User: The target is a bacterial CGGC domain-containing protein.

Target sequence: MARIVIIACKKVRDVTCISCMKCFKGIRERAGEFSRYQNEPLELVALGDCGDCPGLVMPKLALIKDLAKVLDSDFDVVHLGTCVVKATKTAQCPIDLEATARRIKEILGKEVVIGTHPW

Starting antibody Fv, numbered sequentially along each chain: VH: QVQLVQSGAEVKKPGASVKVSCKGSGYIFTYYEIHWVRQAPGQRLEWIGEIVPGIGNIRYNQKFKGRVTLTVDISASTAYMELSSLRSEDTAVYYCARADFNLENFDIWGQGTLVTVSS VL: DVVMTQSPLSLPVTPGEPASISCRSSQSLDDKYDPMNLNWYLQKPGQSPQLLIYGISSRDSGVPDRFSGSGSGTDFTLKISRVEAEDVGVYYCMQWYEDPATFGQGTKVEIK

Modelled complex:
């Protein structure tokens, strides 16, 4: 079983992708970066956002990790959403994707996948 | 039917301003970006800028920064491009186009608005 | 700015035969996390541009399967497997690897 957390872009989450419906479609279809889970059950432990610009990803994930322990709902992988990737290019998001992925792994001990749905 | 309908042709003198409208219909206006692209006679297409109505984010081609202003009226599903300090080289057909935030695909274009700048 | 260079600039074709249009960028458009960096458009005579291909190889809805896109790095190709009379017009590539988005000069496809 794969257990994942998704971090979406705060700006687009409830505007262009209303409640992250593209991520739910990607999970259902095992599309894009979710194809790595093609042959196993997938649990979405939390779906959050970056907080605000310049992004509060690290403190948000630290809180998610702590609450996951309390709820006996641990997770293995953090996905930085496709909407976050695009926002760094076209919405002036200052997040450095690779540096953030390294910090998540080093500080929080979670694997990181950059990307979600392909559309 | 998804479509973008632009305002009619304009004839302007050098130094004036022009404001072109682009009304979207048949889709949810705030779910997509609106881009502006122009084509001078016999020249390649040239990107002017974008506005994301649902987010309010705006980006300009640096070539036009300071002379172009992009706005939207969400209640009217209409985007506007205003270009000031017009010059003869601004004579072109101006297009609006929509795009998906993640795909940047320009899948629907307006019919174009001819702006002629002559002394 | 990324410069997009198309060849040929003029492409007379015979209906039923294949056609190929090249697009070259002044820098690599490869992006590890975002593959949506090159699109193809057709502007038929007297019309606004229309999307054919986005993300290098994805056909827009309603675009016939005789159109295909490919490429990576700095070299991209649009192929038409069997040209039809309705395919005449000017074909443009566009990059969005970085701002500003930039277009090629266009390739005018016409029936000879």
């Amino acid at each position: 079983m794969a257990r994942i957390v998704i971090i979406a872009c705060k700006k687009v989450r409830d505007v262009t992708c209303i409640s992250c419906m593209k991520c739910f479609k990607g999970i259902r279809e095992r599309a894009g970066e979710f194809s790595r889970y093609q042959n196993e059950p997938l649990e979405l432990v939390a779906l959050g956002d970056c907080g605000d610009c310049p992004g509060l990803v690290m403190p948000k994930l630290a809180l998610i990790k702590d609450l996951a322990k309390v709820l006996d709902s641990d997770f293995d992988v953090v996905h930085l959403g496709t909407c976050v990737v695009k926002a760094t290019k076209t919405a002036q998001c200052p997040i450095d994707l690779e540096a953030t992925a390294r910090r998540i792994k080093e500080i929080l001990g979670k694997e990181v996948v950059i990307g979600t749905h392909p559309w | 039917q998804v479509q973008l309908v632009q305002s009619g042709a304009e004839v302007k003198k050098p130094g004036a301003s022009v404001k072109v409208s682009c009304k979207g219909s048949g889709y949810i206006f705030t779910y997509y970006e609106i881009h502006w692209v122009r084509q001078a006679p016999g020249q390649r297409l040239e990107w002017i800028g974008e506005i994301v109505p649902g987010i309010g984010n705006i980006r300009y081609n640096q070539k036009f920064k300071g002379r172009v202003t992009l706005t939207v009226d969400i209640s009217a599903s209409t985007a506007y491009m205003e270009l000031s300090s017009l010059r003869s080289e601004d004579t072109a057909v101006y297009y609006c186009a929509r795009a998906d935030f993640n795909l940047e695909n320009f899948d629907i274009w307006g019919q174009g608005t001819l702006v002629t700048v002559s002394s | 700015d990324v410069v997009m260079t198309q060849s040929p600039l003029s492409l007379p074709v015979t209906p039923g035969e294949p056609a190929s249009i090249s697009c070259r960028s002044s820098q690599s458009l490869d992006d590890k996390y975002d593959p949506m960096n090159l699109n193809w458009y057709l502007q038929k005579p007297g019309q606004s541009p229309q999307l054919l291909i986005y993300g290098i190889s994805s056909r827009d809805s309603g675009v016939p399967d005789r159109f295909s896109g490919s490429g990576s790095g700095t070299d991209f190709t649009l192929k038409i497997s069997r040209v039809e009379a309705e395919d005449v017009g000017v074909y443009y590539c566009m990059q969005w690897y970085e701002d500003p988005a930039t277009f090629g000069q266009g390739t005018k496809v016409e029936i000879k």

Advisor: All structures and binding effects here come from computed predictions of the complex, not from measurements.

User: What does light-chain W to V at position 96 do?

Advisor: Computed binding goes up, and this variant becomes the working design. In CDR-L3, W96 only grazes target K89, and valine has no steady target contact. Meanwhile, heavy-chain F101 gains packing against target T16, and heavy-chain E104 stops packing against target K86. The benefit may be indirect, with the smaller side chain letting CDR-H3 settle differently.

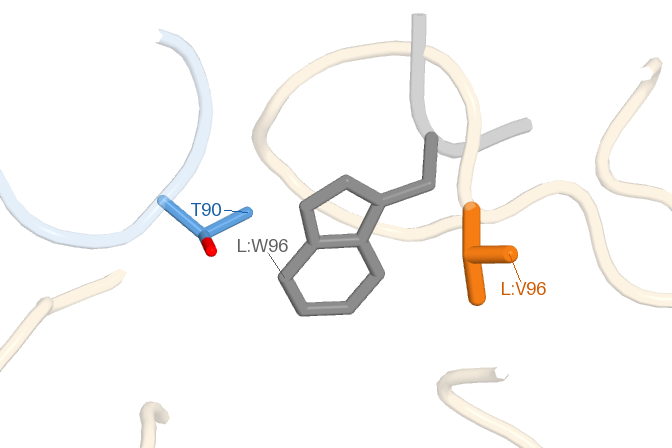
Light-chain W to V at position 96 near target T90, with the old side chain gray, the new one orange and the target blue. Each close-up shows one of several predicted models, with close polar atoms joined by dashes; the description keeps to bonds found in a majority of the models.

User: What about heavy-chain G to I at position 54?

Advisor: It is predicted to bind worse, so glycine stays. Isoleucine turns a glancing contact between CDR-H2 and target V15 into packing, which does not explain the loss. The loop may need a backbone shape that glycine adopts more easily.

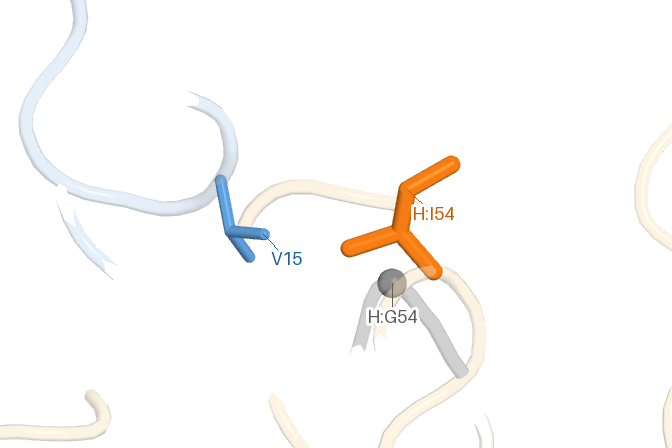
Heavy-chain G to I at position 54, beside target V15.

User: And light-chain Y to I at position 33?

Advisor: The predicted effect is strongly negative. Y33, in CDR-L1, lies against target V85, E98 and I114 and hydrogen-bonds to E98. With isoleucine, the antibody cannot be placed reliably on the target. Tyrosine is kept, and probably suits this patch because it offers both a broad ring and a polar tip.

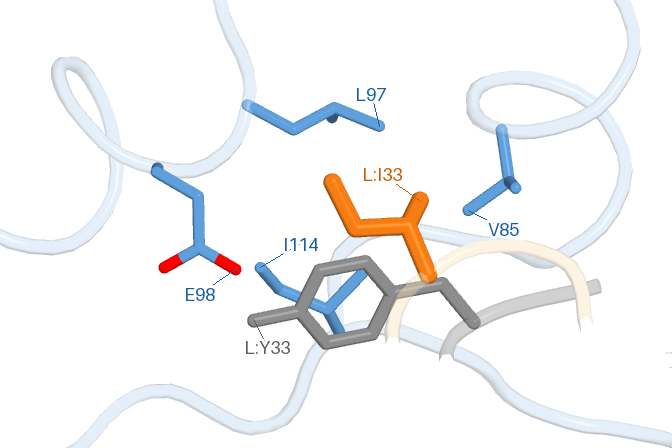
Light-chain Y to I at position 33, with target V85, L97, E98 and I114.

User: How do heavy-chain R to N at position 59 and E to N at position 104 fare together?

Advisor: They are predicted to be harmless but bring no gain, so neither is kept. In CDR-H2, position 59 trades packing against target T90 for hydrogen bonds to the T90 backbone and target Q92. In CDR-H3, position 104 goes from brushing target K86 and T90 to brushing only K86. Heavy-chain Y31 gains packing with target V15, and heavy-chain F101 shifts from target A91 to T90. These exchanges may roughly cancel.

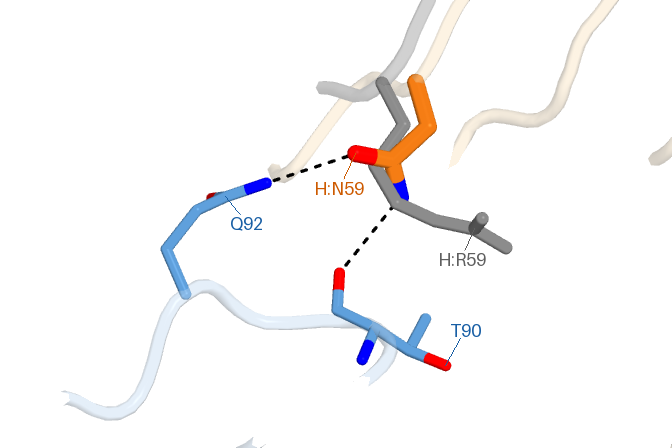
Heavy-chain R to N at position 59, with target T90 and Q92.

User: What happens with heavy-chain E to W at position 104?

Advisor: Computed binding goes down sharply, and the substitution is dropped. Glutamate makes only slight contact with target K86 and T90, yet tryptophan leaves no dependable model of the complex. Losing such light contacts seems too little to explain this, so the large ring may be crowding CDR-H3.

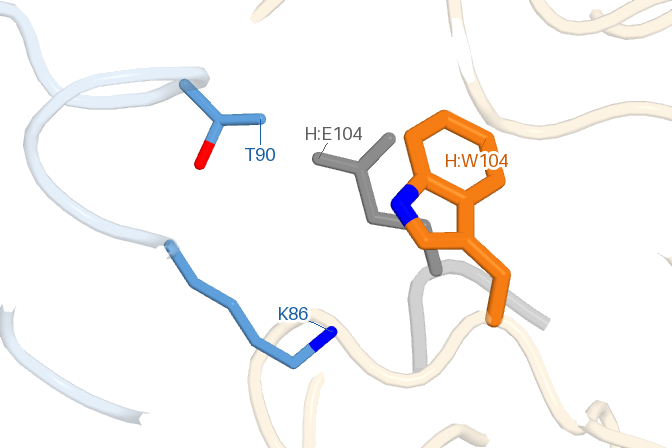
Heavy-chain E to W at position 104, near target K86 and T90.

User: Consider heavy-chain D to Y at position 100, with light-chain Y to I at position 33 and Y to L at position 97.

Advisor: That variant is predicted to bind far worse and is set aside. In the working design, heavy-chain D100 forms a salt bridge with target K22, light-chain Y33 covers the patch around target E98, and the backbone of light-chain Y97 hydrogen-bonds to target K89. The variant has no trustworthy binding arrangement. Isoleucine at 33 is already very damaging alone, so the other substitutions cannot be judged.

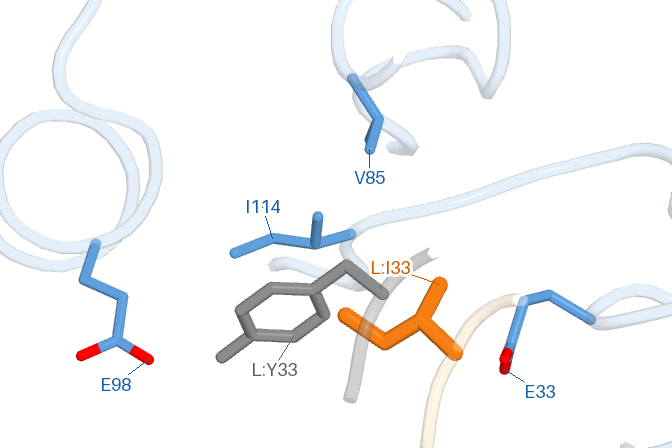
Light-chain Y to I at position 33, overlaid on the earlier design's pose, with target E33, V85, E98 and I114.

User: What about heavy-chain L to Y at position 103?

Advisor: It is predicted to be very harmful, so leucine remains. L103, in CDR-H3, rests against target W119, whereas the tyrosine variant's placement is uncertain. A compact aliphatic side chain may fit beside that tryptophan where a longer, rigid ring does not.

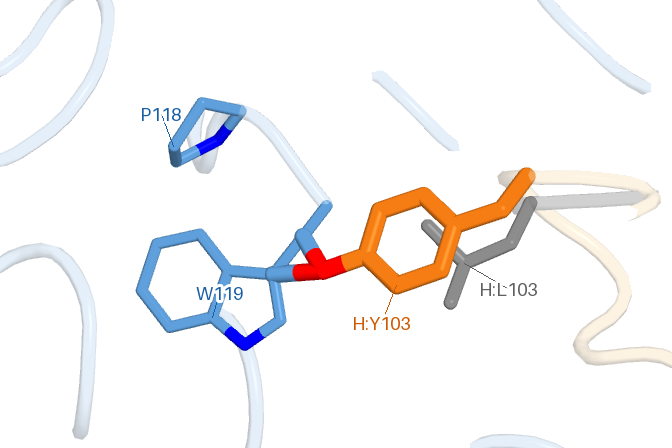
Heavy-chain L to Y at position 103, beside target P118 and W119.

User: And light-chain Y to F at position 97?

Advisor: Computed binding is about the same, and the working design keeps tyrosine. The backbone hydrogen bond from this CDR-L3 residue to target K89 gives way to a faint contact. Neither that bond nor the tyrosine hydroxyl appears to contribute much.

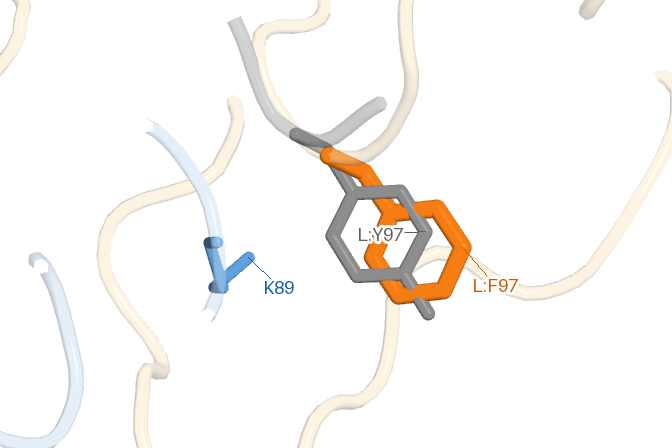
Light-chain Y to F at position 97, near target K89.

User: What comes of heavy-chain I to E at position 55 and N to Y at position 102, plus light-chain D to E at position 31?

Advisor: The predicted effect is heavily negative, and the set is not adopted. Beforehand, heavy-chain I55 leans on target K11, heavy-chain N102 packs against target W119 and hydrogen-bonds to its backbone, and light-chain D31 pairs with target K89. Afterward, no convincing complex emerges. With three loops altered together, the loss cannot be assigned to any single substitution.

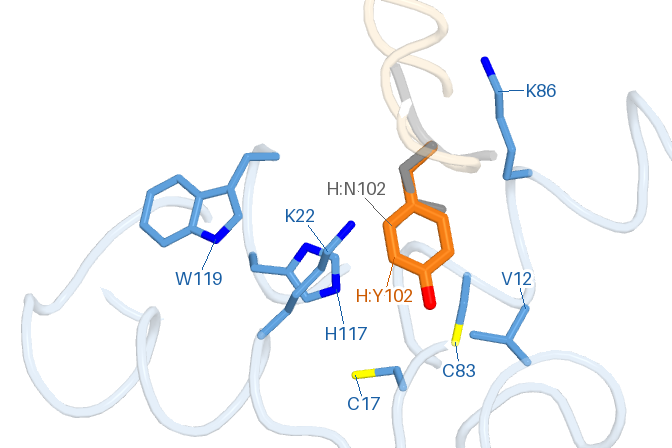
Heavy-chain N to Y at position 102, among target V12, C17, K22, C83, K86, H117 and W119.

User: How about heavy-chain Y to A at position 31 and V to Q at position 52?

Advisor: The pair is predicted to be helpful, and both enter the working design. In CDR-H1, alanine gives up tyrosine's packing against target I18 and just brushes target V15 and T16. In CDR-H2, glutamine lightly reaches those same two residues, where valine has no steady contact. Heavy-chain E104 also gains a salt bridge with target K86. A small repositioning may explain the benefit, but neither substitution can be credited alone.

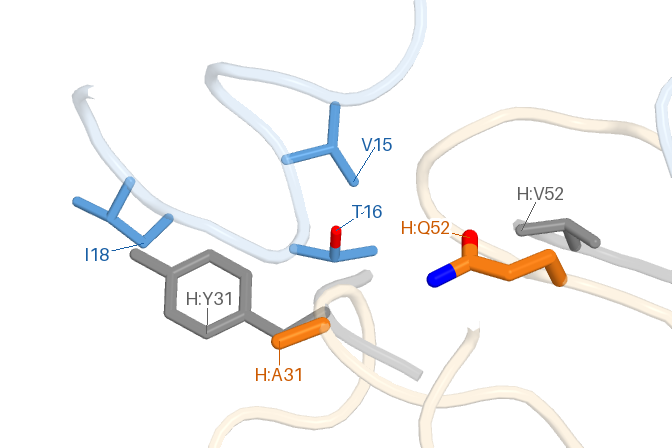
Heavy-chain Y to A at position 31 and V to Q at position 52, with target V15, T16 and I18.

User: What does heavy-chain F to E at position 101 do?

Advisor: Computed binding goes down steeply, so phenylalanine stays. This CDR-H3 ring sits among target V12, T16, K86, A87 and A91. Glutamate retains only V12 and T16, adding a hydrogen bond to T16. Heavy-chain I55 gains packing against T16 too, but heavy-chain E104 loses its salt bridge with target K86. A charged group seems a poor replacement for a ring in this largely nonpolar spot.

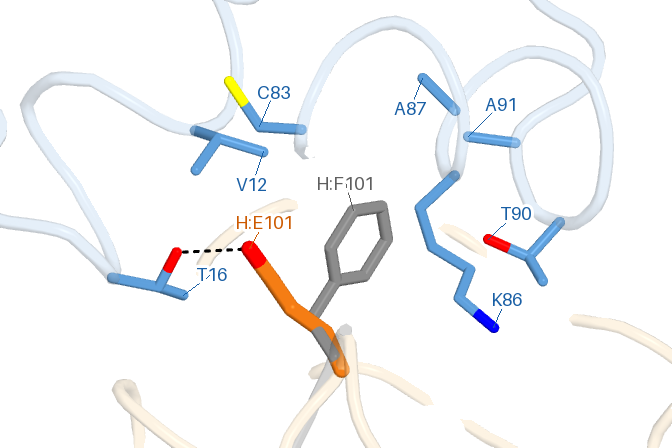
Heavy-chain F to E at position 101, with target residues including V12, T16, K86, A87 and A91.

User: Take heavy-chain I to L at position 58, N to L at position 102 and E to Y at position 104.

Advisor: This variant is predicted to bind much worse, and nothing carries forward. Position 58 loses a marginal contact with target Q92. L102 keeps the backbone hydrogen bond to target K86 and packs against it, but loses asparagine's contacts with target W119. Y104 gives up the K86 salt bridge, and heavy-chain I55 stops packing against target K11. The CDR-H3 losses are plausible causes, though none is isolated.

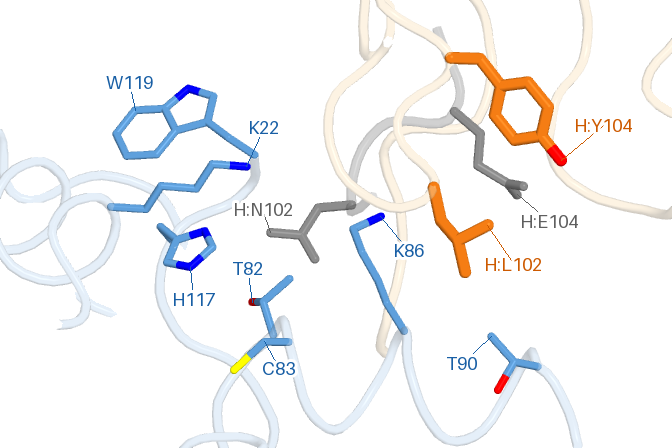
Heavy-chain N to L at position 102 and E to Y at position 104, with target residues including K86, T90 and W119.

User: And heavy-chain N to D at position 102 and E to T at position 104, with light-chain Y to F at position 97?

Advisor: Together they are predicted to be very harmful, leaving the working design unchanged. Heavy-chain N102 normally engages target K86 and W119, and heavy-chain E104 pairs with K86, but the variant's structure is too uncertain to read. Light-chain Y97 only skims target K89, and phenylalanine there is neutral in the earlier variant, so suspicion falls on the heavy-chain pair.

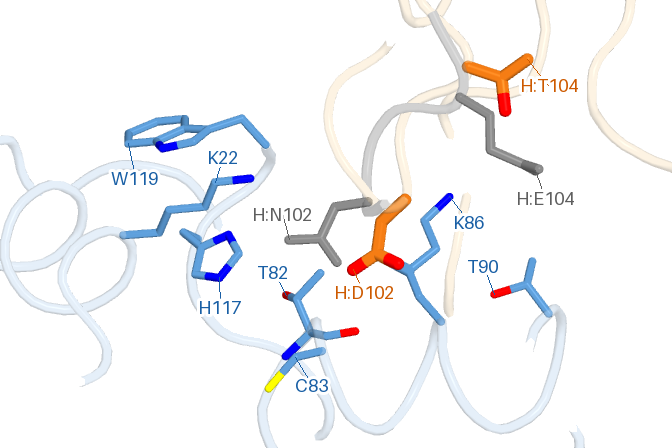
Heavy-chain N to D at position 102 and E to T at position 104, with target residues including K22, K86 and W119.

User: What about heavy-chain G to F at position 54, N to D at position 102 and E to L at position 104?

Advisor: The predicted effect is strongly negative, so none is kept. F54 packs against target V15, which glycine only grazes. D102 keeps the backbone bond to target K86, packs against target K86 and H117, and forms a salt bridge with target K22, but lets go of target W119. L104 merely brushes target T90, losing the K86 salt bridge, and light-chain D31 loses its bridge to target K89. The new contacts apparently fail to offset the costs.

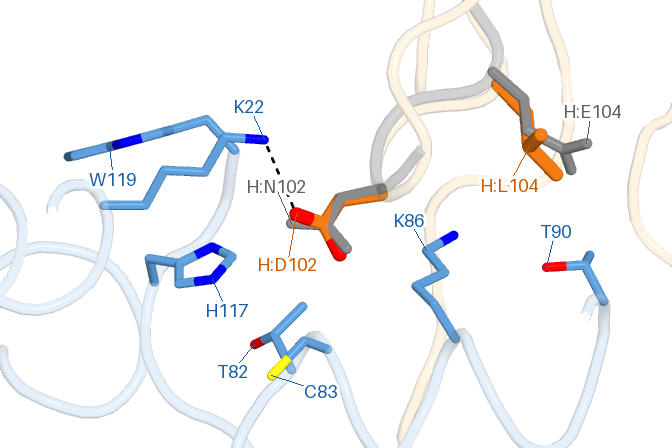
Heavy-chain N to D at position 102 and E to L at position 104, with target residues including K22, K86, T90 and H117.

User: How does light-chain N to W at position 37 fare?

Advisor: It is predicted to bind worse, and asparagine stays. This CDR-L1 position exchanges a hydrogen bond to target K89 for packing against target K86 and K89. Heavy-chain E104 loses its K86 salt bridge, and light-chain Y33 stops packing against target V85. The bulky ring probably disturbs the polar network around the lysines.

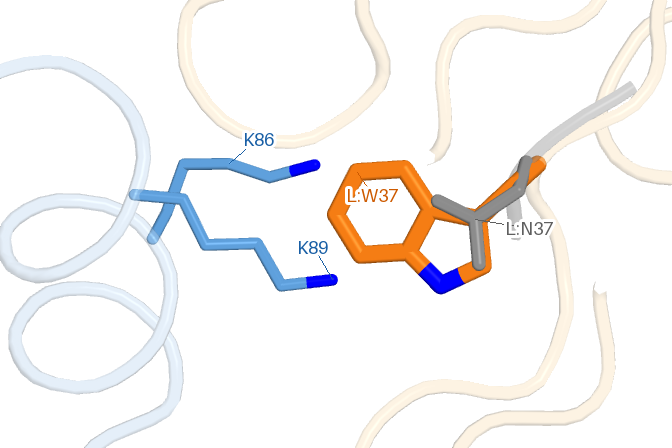
Light-chain N to W at position 37, beside target K86 and K89.

User: What happens with heavy-chain G to Y at position 54 and light-chain Y to V at position 33?

Advisor: Computed binding goes down a long way, and both are dropped. Heavy-chain Y54 packs against target V15, while light-chain V33 keeps target V85 but loses E98 and I114. Light-chain P35 gains packing with target P118, but packing is lost between heavy-chain I55 and target V15, and between light-chain D34 and target K89. Both substitutions may contribute, since isoleucine is unfavorable at either position.

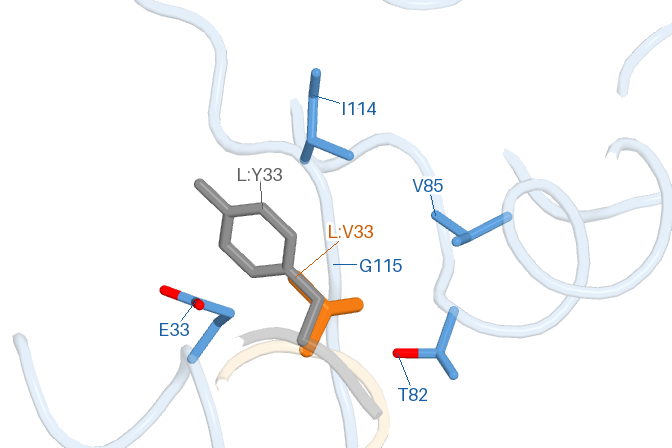
Light-chain Y to V at position 33, with the old binder overlaid on the new pose, near target E33, T82, V85, I114 and G115.

User: And heavy-chain N to Y at position 102, with light-chain M to N at position 36 and D to E at position 99?

Advisor: The predicted effect is positive, and all three join the working design. Heavy-chain Y102 trades asparagine's hydrogen bonds with target K86 and W119 for one with target T16, and nestles among target T16, C17, K22, T82, C83, K86, H117 and W119. On the light chain, N36 only grazes target P118, where methionine packs, position 99 has no steady contact either way, and D34 loses packing against target K89.

Filling that pocket is the likeliest source of the gain, though no variant isolates it. The same tyrosine appears in the unfavorable variant with heavy-chain E55 and light-chain E31, so its surroundings appear to matter.

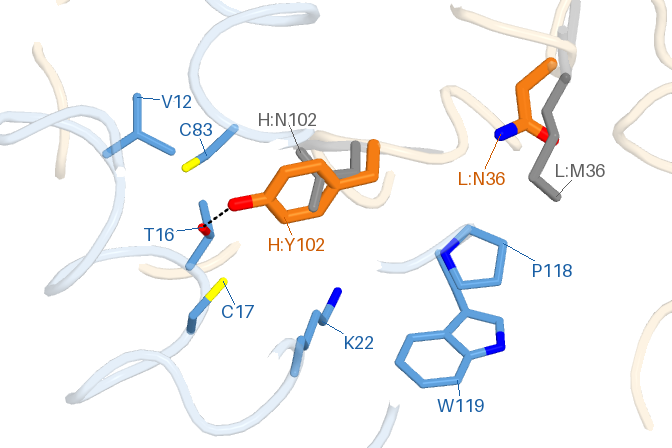
Heavy-chain N to Y at position 102 and light-chain M to N at position 36, with target residues including T16, C17, K22, P118 and W119.

User: Which design comes out best overall?

Advisor: The best is this latest working design: VH: QVQLVQSGAEVKKPGASVKVSCKGSGYIFTAYEIHWVRQAPGQRLEWIGEIQPGIGNIRYNQKFKGRVTLTVDISASTAYMELSSLRSEDTAVYYCARADFYLENFDIWGQGTLVTVSS VL: DVVMTQSPLSLPVTPGEPASISCRSSQSLDDKYDPNNLNWYLQKPGQSPQLLIYGISSRDSGVPDRFSGSGSGTDFTLKISRVEAEDVGVYYCMQVYEEPATFGQGTKVEIK

It carries heavy-chain A31, Q52 and Y102 and light-chain N36, V96 and E99. It is predicted to bind far better than the start, with a confidently modelled interface.

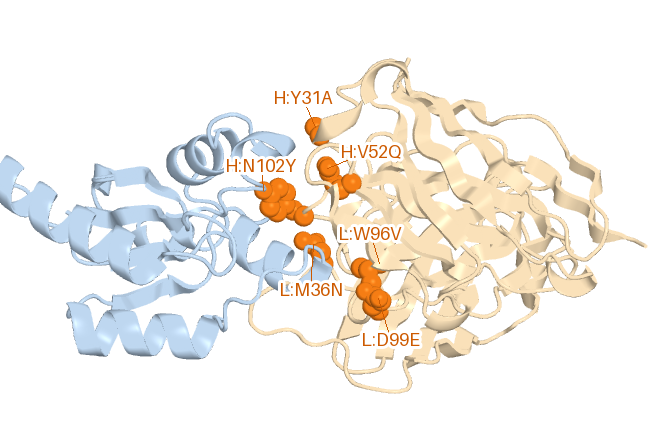
The whole final complex, with the target pale blue, the binder pale orange and side chains that differ from the start as orange spheres.

User: What does this target want from a binder?

Advisor: The predictions favor an aromatic and nonpolar core in CDR-H3: F101 against target V12, T16, K86 and A91, Y102 in the pocket between target T16 and W119, and L103 beside W119. CDR-H2 supports it, with I55 on target K11, V12 and V15, and N57 and R59 at target T90. On the light chain, Y33 supplies a ring for target V85 and I114 and a hydrogen bond to target E98.

Around that core, they favor complementary charges: heavy-chain D100 for target K22, light-chain D31 for target K89, light-chain D34 for target K86 and K89, and light-chain K32 for target E98.

On the heavy chain, they disfavor bulk at 54, glutamate at 101, tyrosine at 103 and tryptophan at 104. On the light chain, they disfavor branched aliphatic residues at 33 and tryptophan at 37. Extra packing appears to help computed binding only where there is room for it and the surrounding salt bridges largely survive.